# Substitutions in a minibinder against the putative hydrolase PksB

The target was PksB from Bacteroidota, a putative zinc-dependent hydrolase of polyketide biosynthesis; the sequence used may represent one domain. Its site combined a helical stretch bearing lysines and aromatic residues with neighbouring loops. All structures and binding effects described here were computed, and none was measured.

Target sequence: MRIIVERIPNKPINSNSFVVYSEANSSCIVIDPGSEDCADLITFINHKSLLPEYIILTHEHFDHIWGVNKLKETFDSKIVCSTDCAMKILDKKKNMSVFYNQVGFETYPADILIDDENNCLSWNGTQLEFILTPGHTNASICILINNNLFVGDTIIKNIETVTKLPGGSKSILKDSLSHLHEKFSGKQIKIYSGHGDSFWFDEVKIKDYYK

Starting binder, 63 residues: MTPEEIREKARGYANMWDTGTQTKADEKESDVFPDYVLNELEDKDLENEILDIFHKVLIKFLY

Co-folded model of the target and the binder:
């Protein structure tokens, strides 16, 4: 099935959200809705007559989750994330939101939990694969949909990965990136990052991300 | 704790973020202290001051 990926920049932090859909079906996935009001996301979704079945979170940081409640209220979508991420989105100090604006926010609870034993989800006849990739945070994951790999902040084109915030670890990131390299090297995998441009996995030199 | 002790503790944790010198033990303690600030500290001006200490480090890591 042909998958279409639409990048919708978030505000006020310039992170990326993604709408994943096909021409054959009105169901879509939203990845990392980082704008509180989801204005651009909702406009695009309605213009394409899509129905968000899943909201999938790569990790818990506020600039990737700020719109979760708005989308859930608008479309009754199911919230999907790792078990560890699910605890953190409920807590304004763990999702870092309170440190951004002294007010912070907390999201609705996740509906579907991802872990080592529950690392797949069927959507629209396609299998979503979830890969645990701790390093940027200890709750970070990647989502594989066909040849499209959504990596959140684990890999951002030409930017060393931030591992200094709580739950981050440079040594654990190295292990996660080595695992991704073993899995995807030499395959035509398109990376979609939480910030910046998309690019091919074979452009990645993993040592550049944990100096 | 006195207000100055609270400020000094906040600077210590914020410095661990800034320098990347956290241990696993420090990581767990860094969750406890923000809970204290948000839930037990009754001085809103001091609370906002502590949150601003963390904010100034956080913004260095926003893309």
């Amino acid at each position: 099935m042909r998958i279409i990926v639409e990048r919708i920049p978030n505000k006020p932090i310039n992170s990326n959200s993604f709408v994943v859909y096909s021409e054959a079906n009105s169901s879509c996935i939203v990845i990392d809705p980082g704008s509180e009001d989801c204005a651009d996301l909702i406009t695009f979704i309605n213009h394409k007559s899509l129905l968000p079945e899943y909201i999938i979170l790569t990790h818990e940081h506020f600039d990737h989750i700020w719109g979760v409640n708005k989308l859930k209220e608008t479309f009754d979508s199911k919230i999907v994330c790792s078990t560890d991420c699910a605890m953190k989105i409920l807590d304004k100090k763990k999702n870092m939101s309170v440190f951004y604006n002294q007010v912070g926010f907390e999201t609705y609870p996740a509906d579907i939990l991802i872990d080592d034993e529950n690392n797949c989800l069927s959507w629209n006849g396609t299998q979503l694969e979830f890969i645990l990739t701790p390093g940027h945070t200890n709750a970070s994951i990647c989502i594989l949909i066909n040849n499209n790999l959504f990596v959140g902040d684990t890999i951002i084109k030409n930017i060393e990965t931030v591992t200094k915030l709580p739950g981050g670890s440079k040594s654990i990131l190295k292990d996660s990136l080595s695992h991704l390299h073993e899995k995807f090297s030499g395959k035509q995998i398109k990376i979609y990052s939480g910030h910046g441009d998309s690019f091919w996995f074979d452009e990645v030199k993993i040592k550049d991300y944990y100096k | 704790m006195t207000p100055e002790e609270i400020r000094e503790k906040a600077r210590g944790y914020a410095n661990m973020w800034d320098t990347g010198t956290q241990t696993k033990a420090d990581e767990k303690e860094s969750d406890v202290f923000p809970d204290y600030v948000l839930n037990e500290l009754e001085d809103k001006d001091l609370e906002n001051e502590i949150l601003d200490i963390f904010h100034k480090v956080l913004i260095k890591f926003l893309y």

The helical part of the site included target K93, V98, F99 and Y100, and the loops included Q102, V162, K164, L165 and P166. Each round applied substitutions to the parent, the best binder so far.

## 1. Y63Q

The modelled interface deteriorated with Y63Q, and the starting design remained the parent. The binder's C-terminal tyrosine had rested against target D153, I156, I159, V162 and H195 and hydrogen-bonded to the V162 backbone. Glutamine reached only H195, suggesting that a broad ring was needed to span these loops.

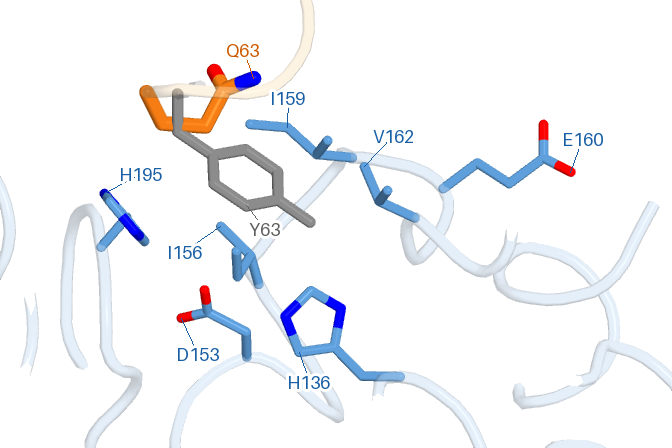
Y63Q, with the old side chain in gray, the new in orange and target residues including D153, I156, I159, V162 and H195 in blue. Dashes in these pictures mark polar contacts in a single prediction; a bond that most other predictions lack is treated as absent in the text.

## 2. L38I/L51V

L38I/L51V caused a large deterioration and was discarded. In helix 2, isoleucine kept leucine's contacts with target K93 and V98, whereas in helix 3, valine held F99 and Q102 but lost V98. Binder W17 also lost target F99, and binder N48 lost Q102. The β-branched side chains may have disturbed helix packing, although their effects were not separated.

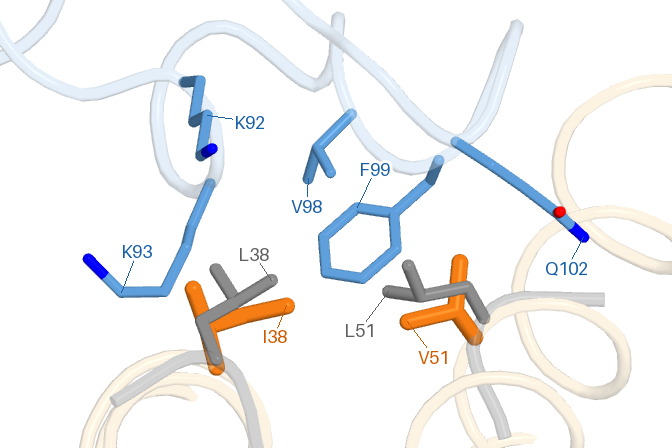
L38I/L51V beside target K92, K93, V98, F99 and Q102.

## 3. W17V

With W17V the modelled interface deteriorated, so the parent was kept. The helix 1 tryptophan had bridged target M96, F99, L165 and P166, while valine, probably too short, made no stable contact. The binder shifted: its Y13 and V37 found new contacts, but D18 lost its backbone hydrogen bond to target K164, and P34 left target K93 and F99.

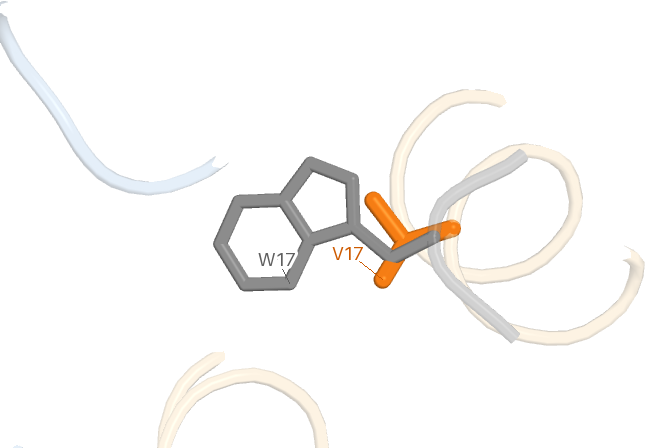
W17V, with the old binder overlaid on the new pose and no target residue near enough to draw.

## 4. N48A/F61M

N48A/F61M improved the modelled interface and became the parent. Both positions lay in helix 3. Alanine gave up asparagine's packing against target Q102 but preserved the backbone hydrogen bond. Methionine, like phenylalanine, contacted target V162, K164 and L165, and binder Y63 gained target H136. A flexible side chain may have fitted this loop better, or alanine may have stabilised the helix; neither was tested alone.

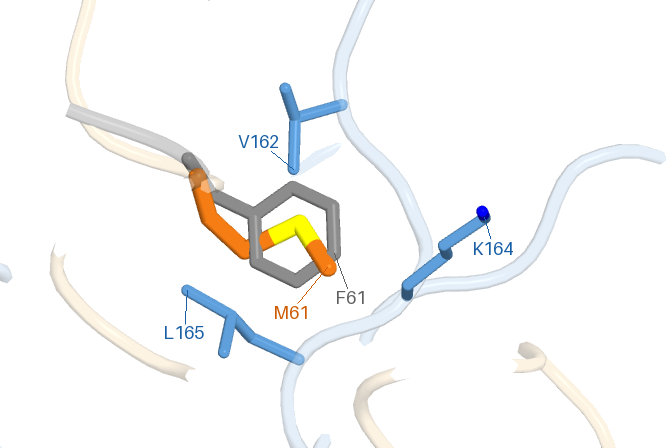
F61M beside target V162, K164 and L165.

## 5. D35E/Y63K

The modelled interface deteriorated sharply under D35E/Y63K, and the pair was dropped. In helix 2, glutamate still touched target K93 but lacked aspartate's salt bridge. The terminal lysine kept none of tyrosine's loop contacts, and binder L58 and L62 lost target L165 and Y100, respectively. Given round 1, removing the tyrosine probably contributed.

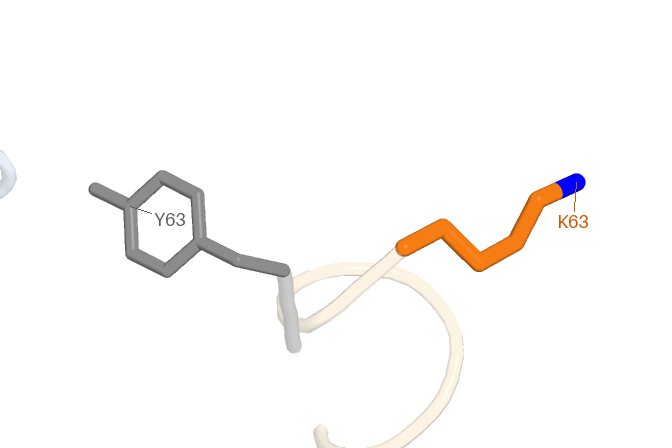
Y63K, with the old binder superimposed on the new pose and no target residue within drawing range.

## 6. P34M

P34M produced a large improvement and was carried forward. Methionine in helix 2 contacted target K93 and F99, as proline had. Around it, binder D31 gained a salt bridge to K93 while approaching the like-charged target D91, binder L38 exchanged V98 for K93, and binder D35 stopped packing against K93. Removing proline's backbone constraint may have let the helix settle more favourably.

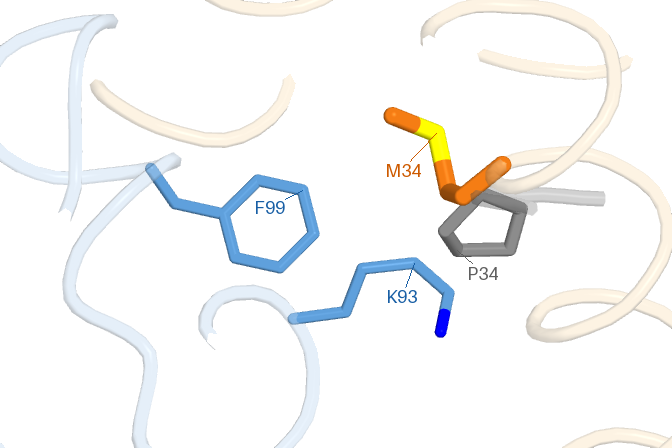
P34M beside target K93 and F99.

## 7. A48K/L62V

A48K/L62V left the modelled interface about level and was not adopted. Lysine kept the backbone hydrogen bond to target Q102 and added packing there. In the binder's C-terminal loop, valine touched target I13 in place of leucine's partners, target F62 and Y100. Either both changes were tolerated or they offset each other.

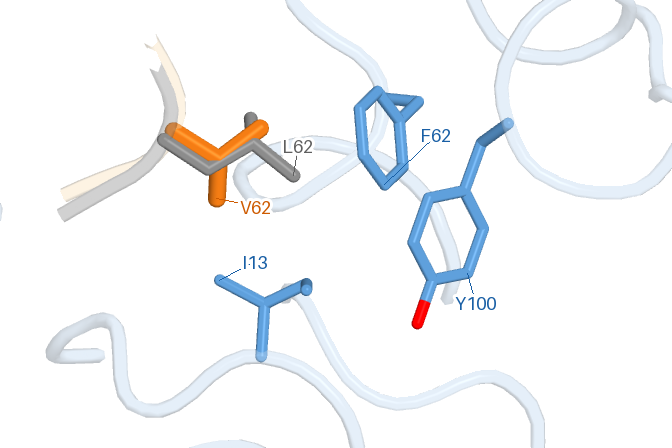
Binder L62V beside target I13, F62 and Y100.

## 8. L51N

After L51N the modelled interface deteriorated, and leucine was retained. Asparagine still contacted target F99 and Q102 but replaced packing against V98 with a hydrogen bond to its backbone, while binder L38 regained V98. The new bond apparently did not repay the cost of placing a polar amide in a hydrophobic patch. Valine in round 2 had lost the same packing.

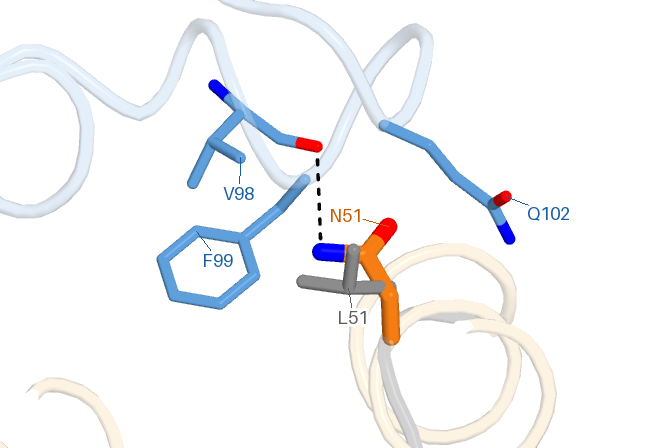
L51N beside target V98, F99 and Q102.

## 9. D31M/M34D

D31M/M34D made little difference, and the parent stood. In helix 2, M31 traded the salt bridge to target K93 for packing against K93 and K94, and removed the like charge near D91. D34 kept methionine's contacts with target K93 and F99. This suggested that round 6 owed more to losing proline than to gaining methionine, although compensation by M31 remained possible.

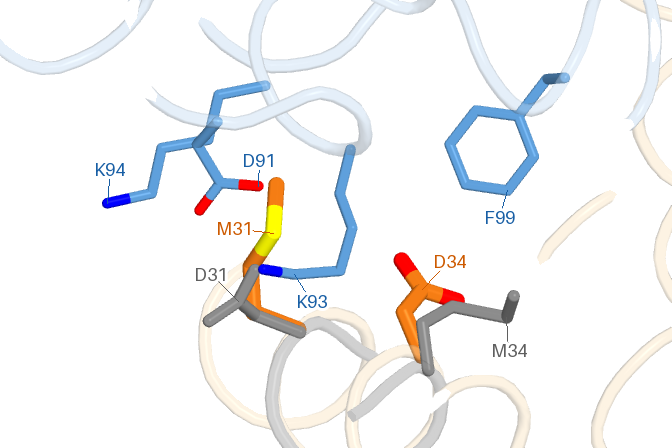
D31M/M34D beside target D91, K93, K94 and F99.

## 10. D31F

The modelled interface held steady with D31F, which was not kept. Phenylalanine lay against target K93, K94 and P166, while binder M34 lost K93. New packing and relief of repulsion from target D91 may have balanced the lost salt bridge.

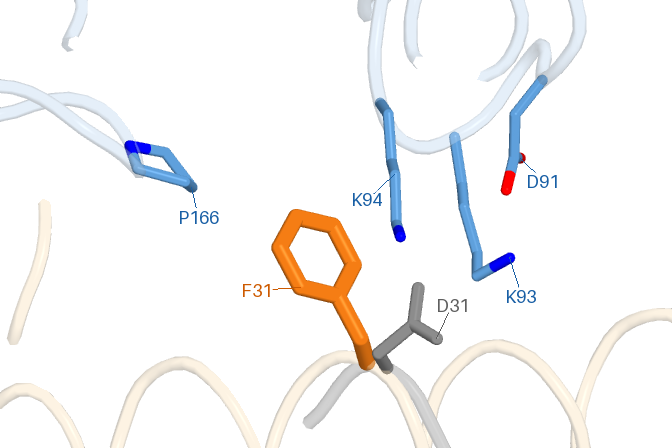
D31F beside target D91, K93, K94 and P166.

## 11. F54Y

F54Y had no appreciable effect, leaving the parent in place. Either ring at this helix 3 position packed against target F99, and the added hydroxyl found no partner on the target.

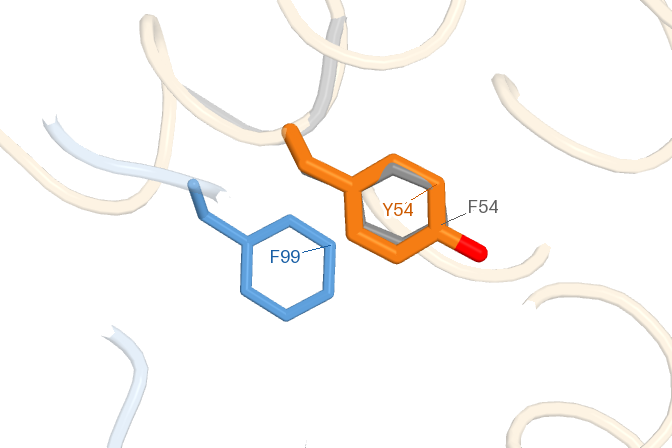
F54Y beside target F99.

## 12. G20W/L58W

A large deterioration followed G20W/L58W, and both substitutions were discarded. In a binder loop, W20 packed against target K164, which glycine had only grazed. In helix 3, W58 added target F62 and M96 to leucine's F99, Y100 and L165. However, binder D18 lost its hydrogen bond to K164, and binder E27 and L62 lost P166 and Y100, respectively. One or both bulky rings probably displaced neighbouring contacts.

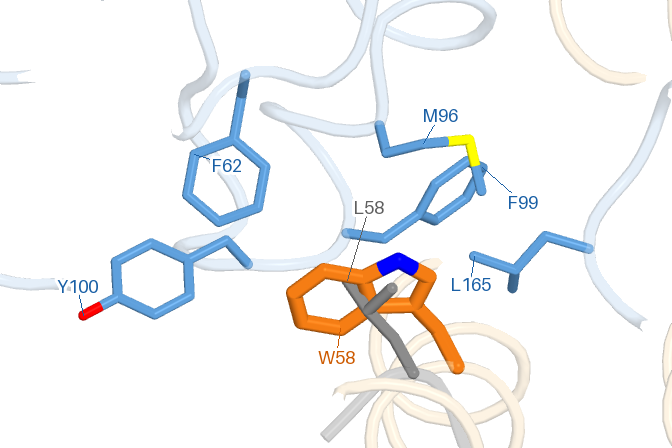
L58W beside target F62, M96, F99, Y100 and L165.

## 13. Q22M

Q22M left the modelled interface essentially unchanged and was set aside. Glutamine and methionine both merely brushed target P166, consistent with a peripheral role for this loop position.

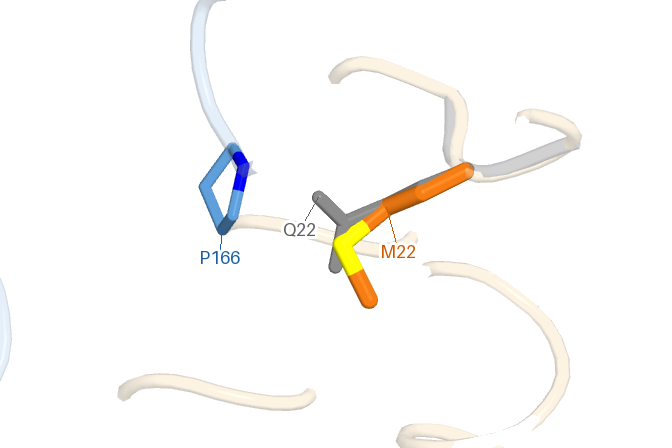
Q22M near target P166.

## 14. F54M

With F54M the modelled interface neither improved nor deteriorated, and phenylalanine stayed. Methionine maintained the contact with target F99, and binder L38 picked up V98. Together with round 11, this suggested that a sizeable nonpolar surface sufficed here, aromatic or not.

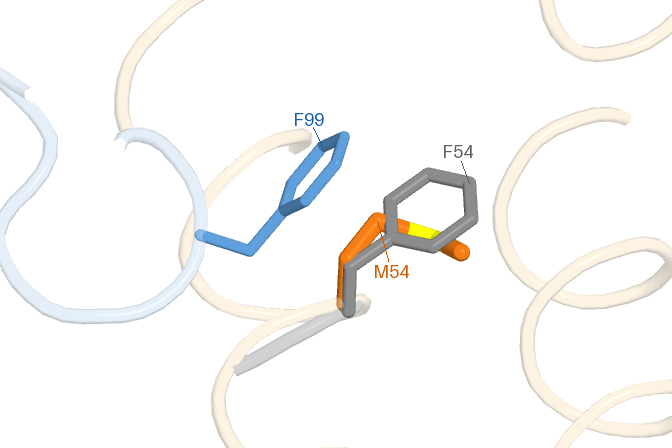
F54M beside target F99.

## 15. E27D/A48L

E27D/A48L was roughly neutral and did not replace the parent. The shorter acid in helix 2 still reached target P166. Leucine added packing against target Q102 and kept the backbone hydrogen bond, as lysine had, so side-chain contact there appeared to matter little.

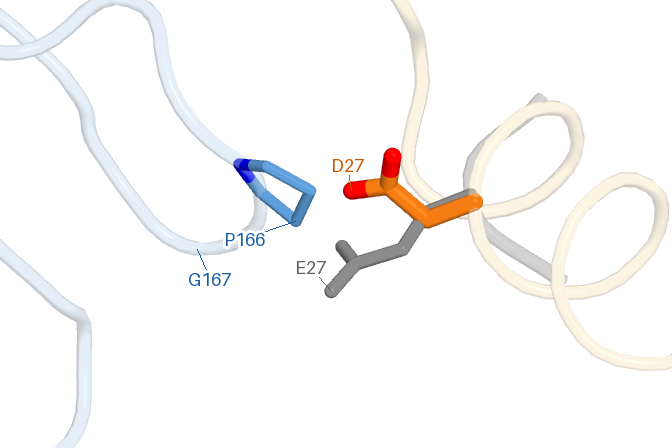
E27D beside target P166 and G167.

## 16. D35Y

The modelled interface was much the same after D35Y, and the parent was retained. Tyrosine gave up the salt bridge and only skimmed target K93; binder M34 lost K93, while binder L38 gained V98. This salt bridge seemed dispensable, perhaps because binder D31 also paired with K93.

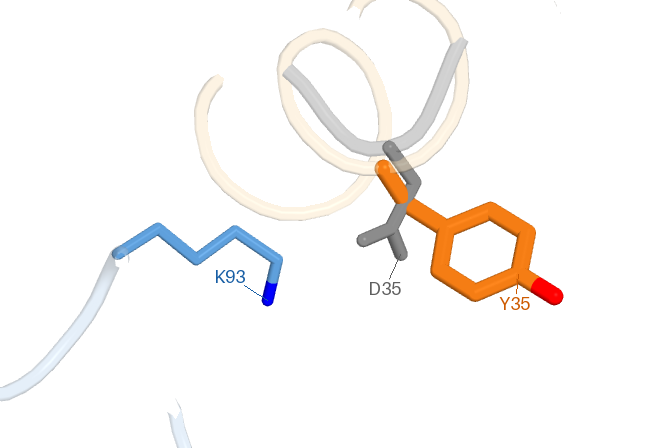
D35Y near target K93.

## The best design and what the target favoured

The best design came from round 6 and carried P34M/N48A/F61M. Its interface was confidently predicted and, in the model, greatly improved over the start.

Final sequence: MTPEEIREKARGYANMWDTGTQTKADEKESDVFMDYVLNELEDKDLEAEILDIFHKVLIKMLY

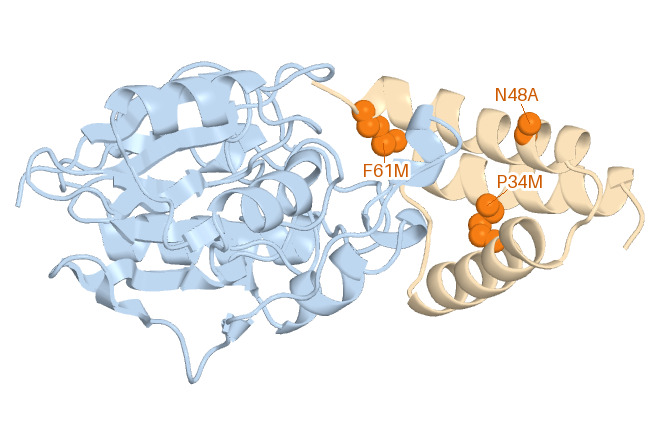
The final complex, with the target in pale blue, the binder in pale orange and side chains that differ from the start as orange spheres.

The predictions favoured hydrophobic coverage of target V98, F99, Y100 and L165, together with an aromatic reach into the loops around V162. Single substitutions supported a large ring at binder W17, a nonpolar side chain of leucine's reach at L51 and tyrosine at Y63. Binder L58 and M61 supplied medium-sized hydrophobic packing, although M61 gained its advantage only in company with A48. Binder D18 and H55 made hydrogen bonds but were never varied.

Opposite target K93, the predictions favoured replacing proline at binder position 34, where methionine gave the largest gain. Binder positions 22, 27, 31, 48 and 54 tolerated the alternatives tried, and position 35 tolerated tyrosine. The predictions disfavoured shrinking W17, making L51 polar and replacing Y63 with a flexible polar or charged residue. They also disfavoured paired β-branched residues at 38 and 51 and paired tryptophans at 20 and 58, where new contacts came at the expense of existing ones.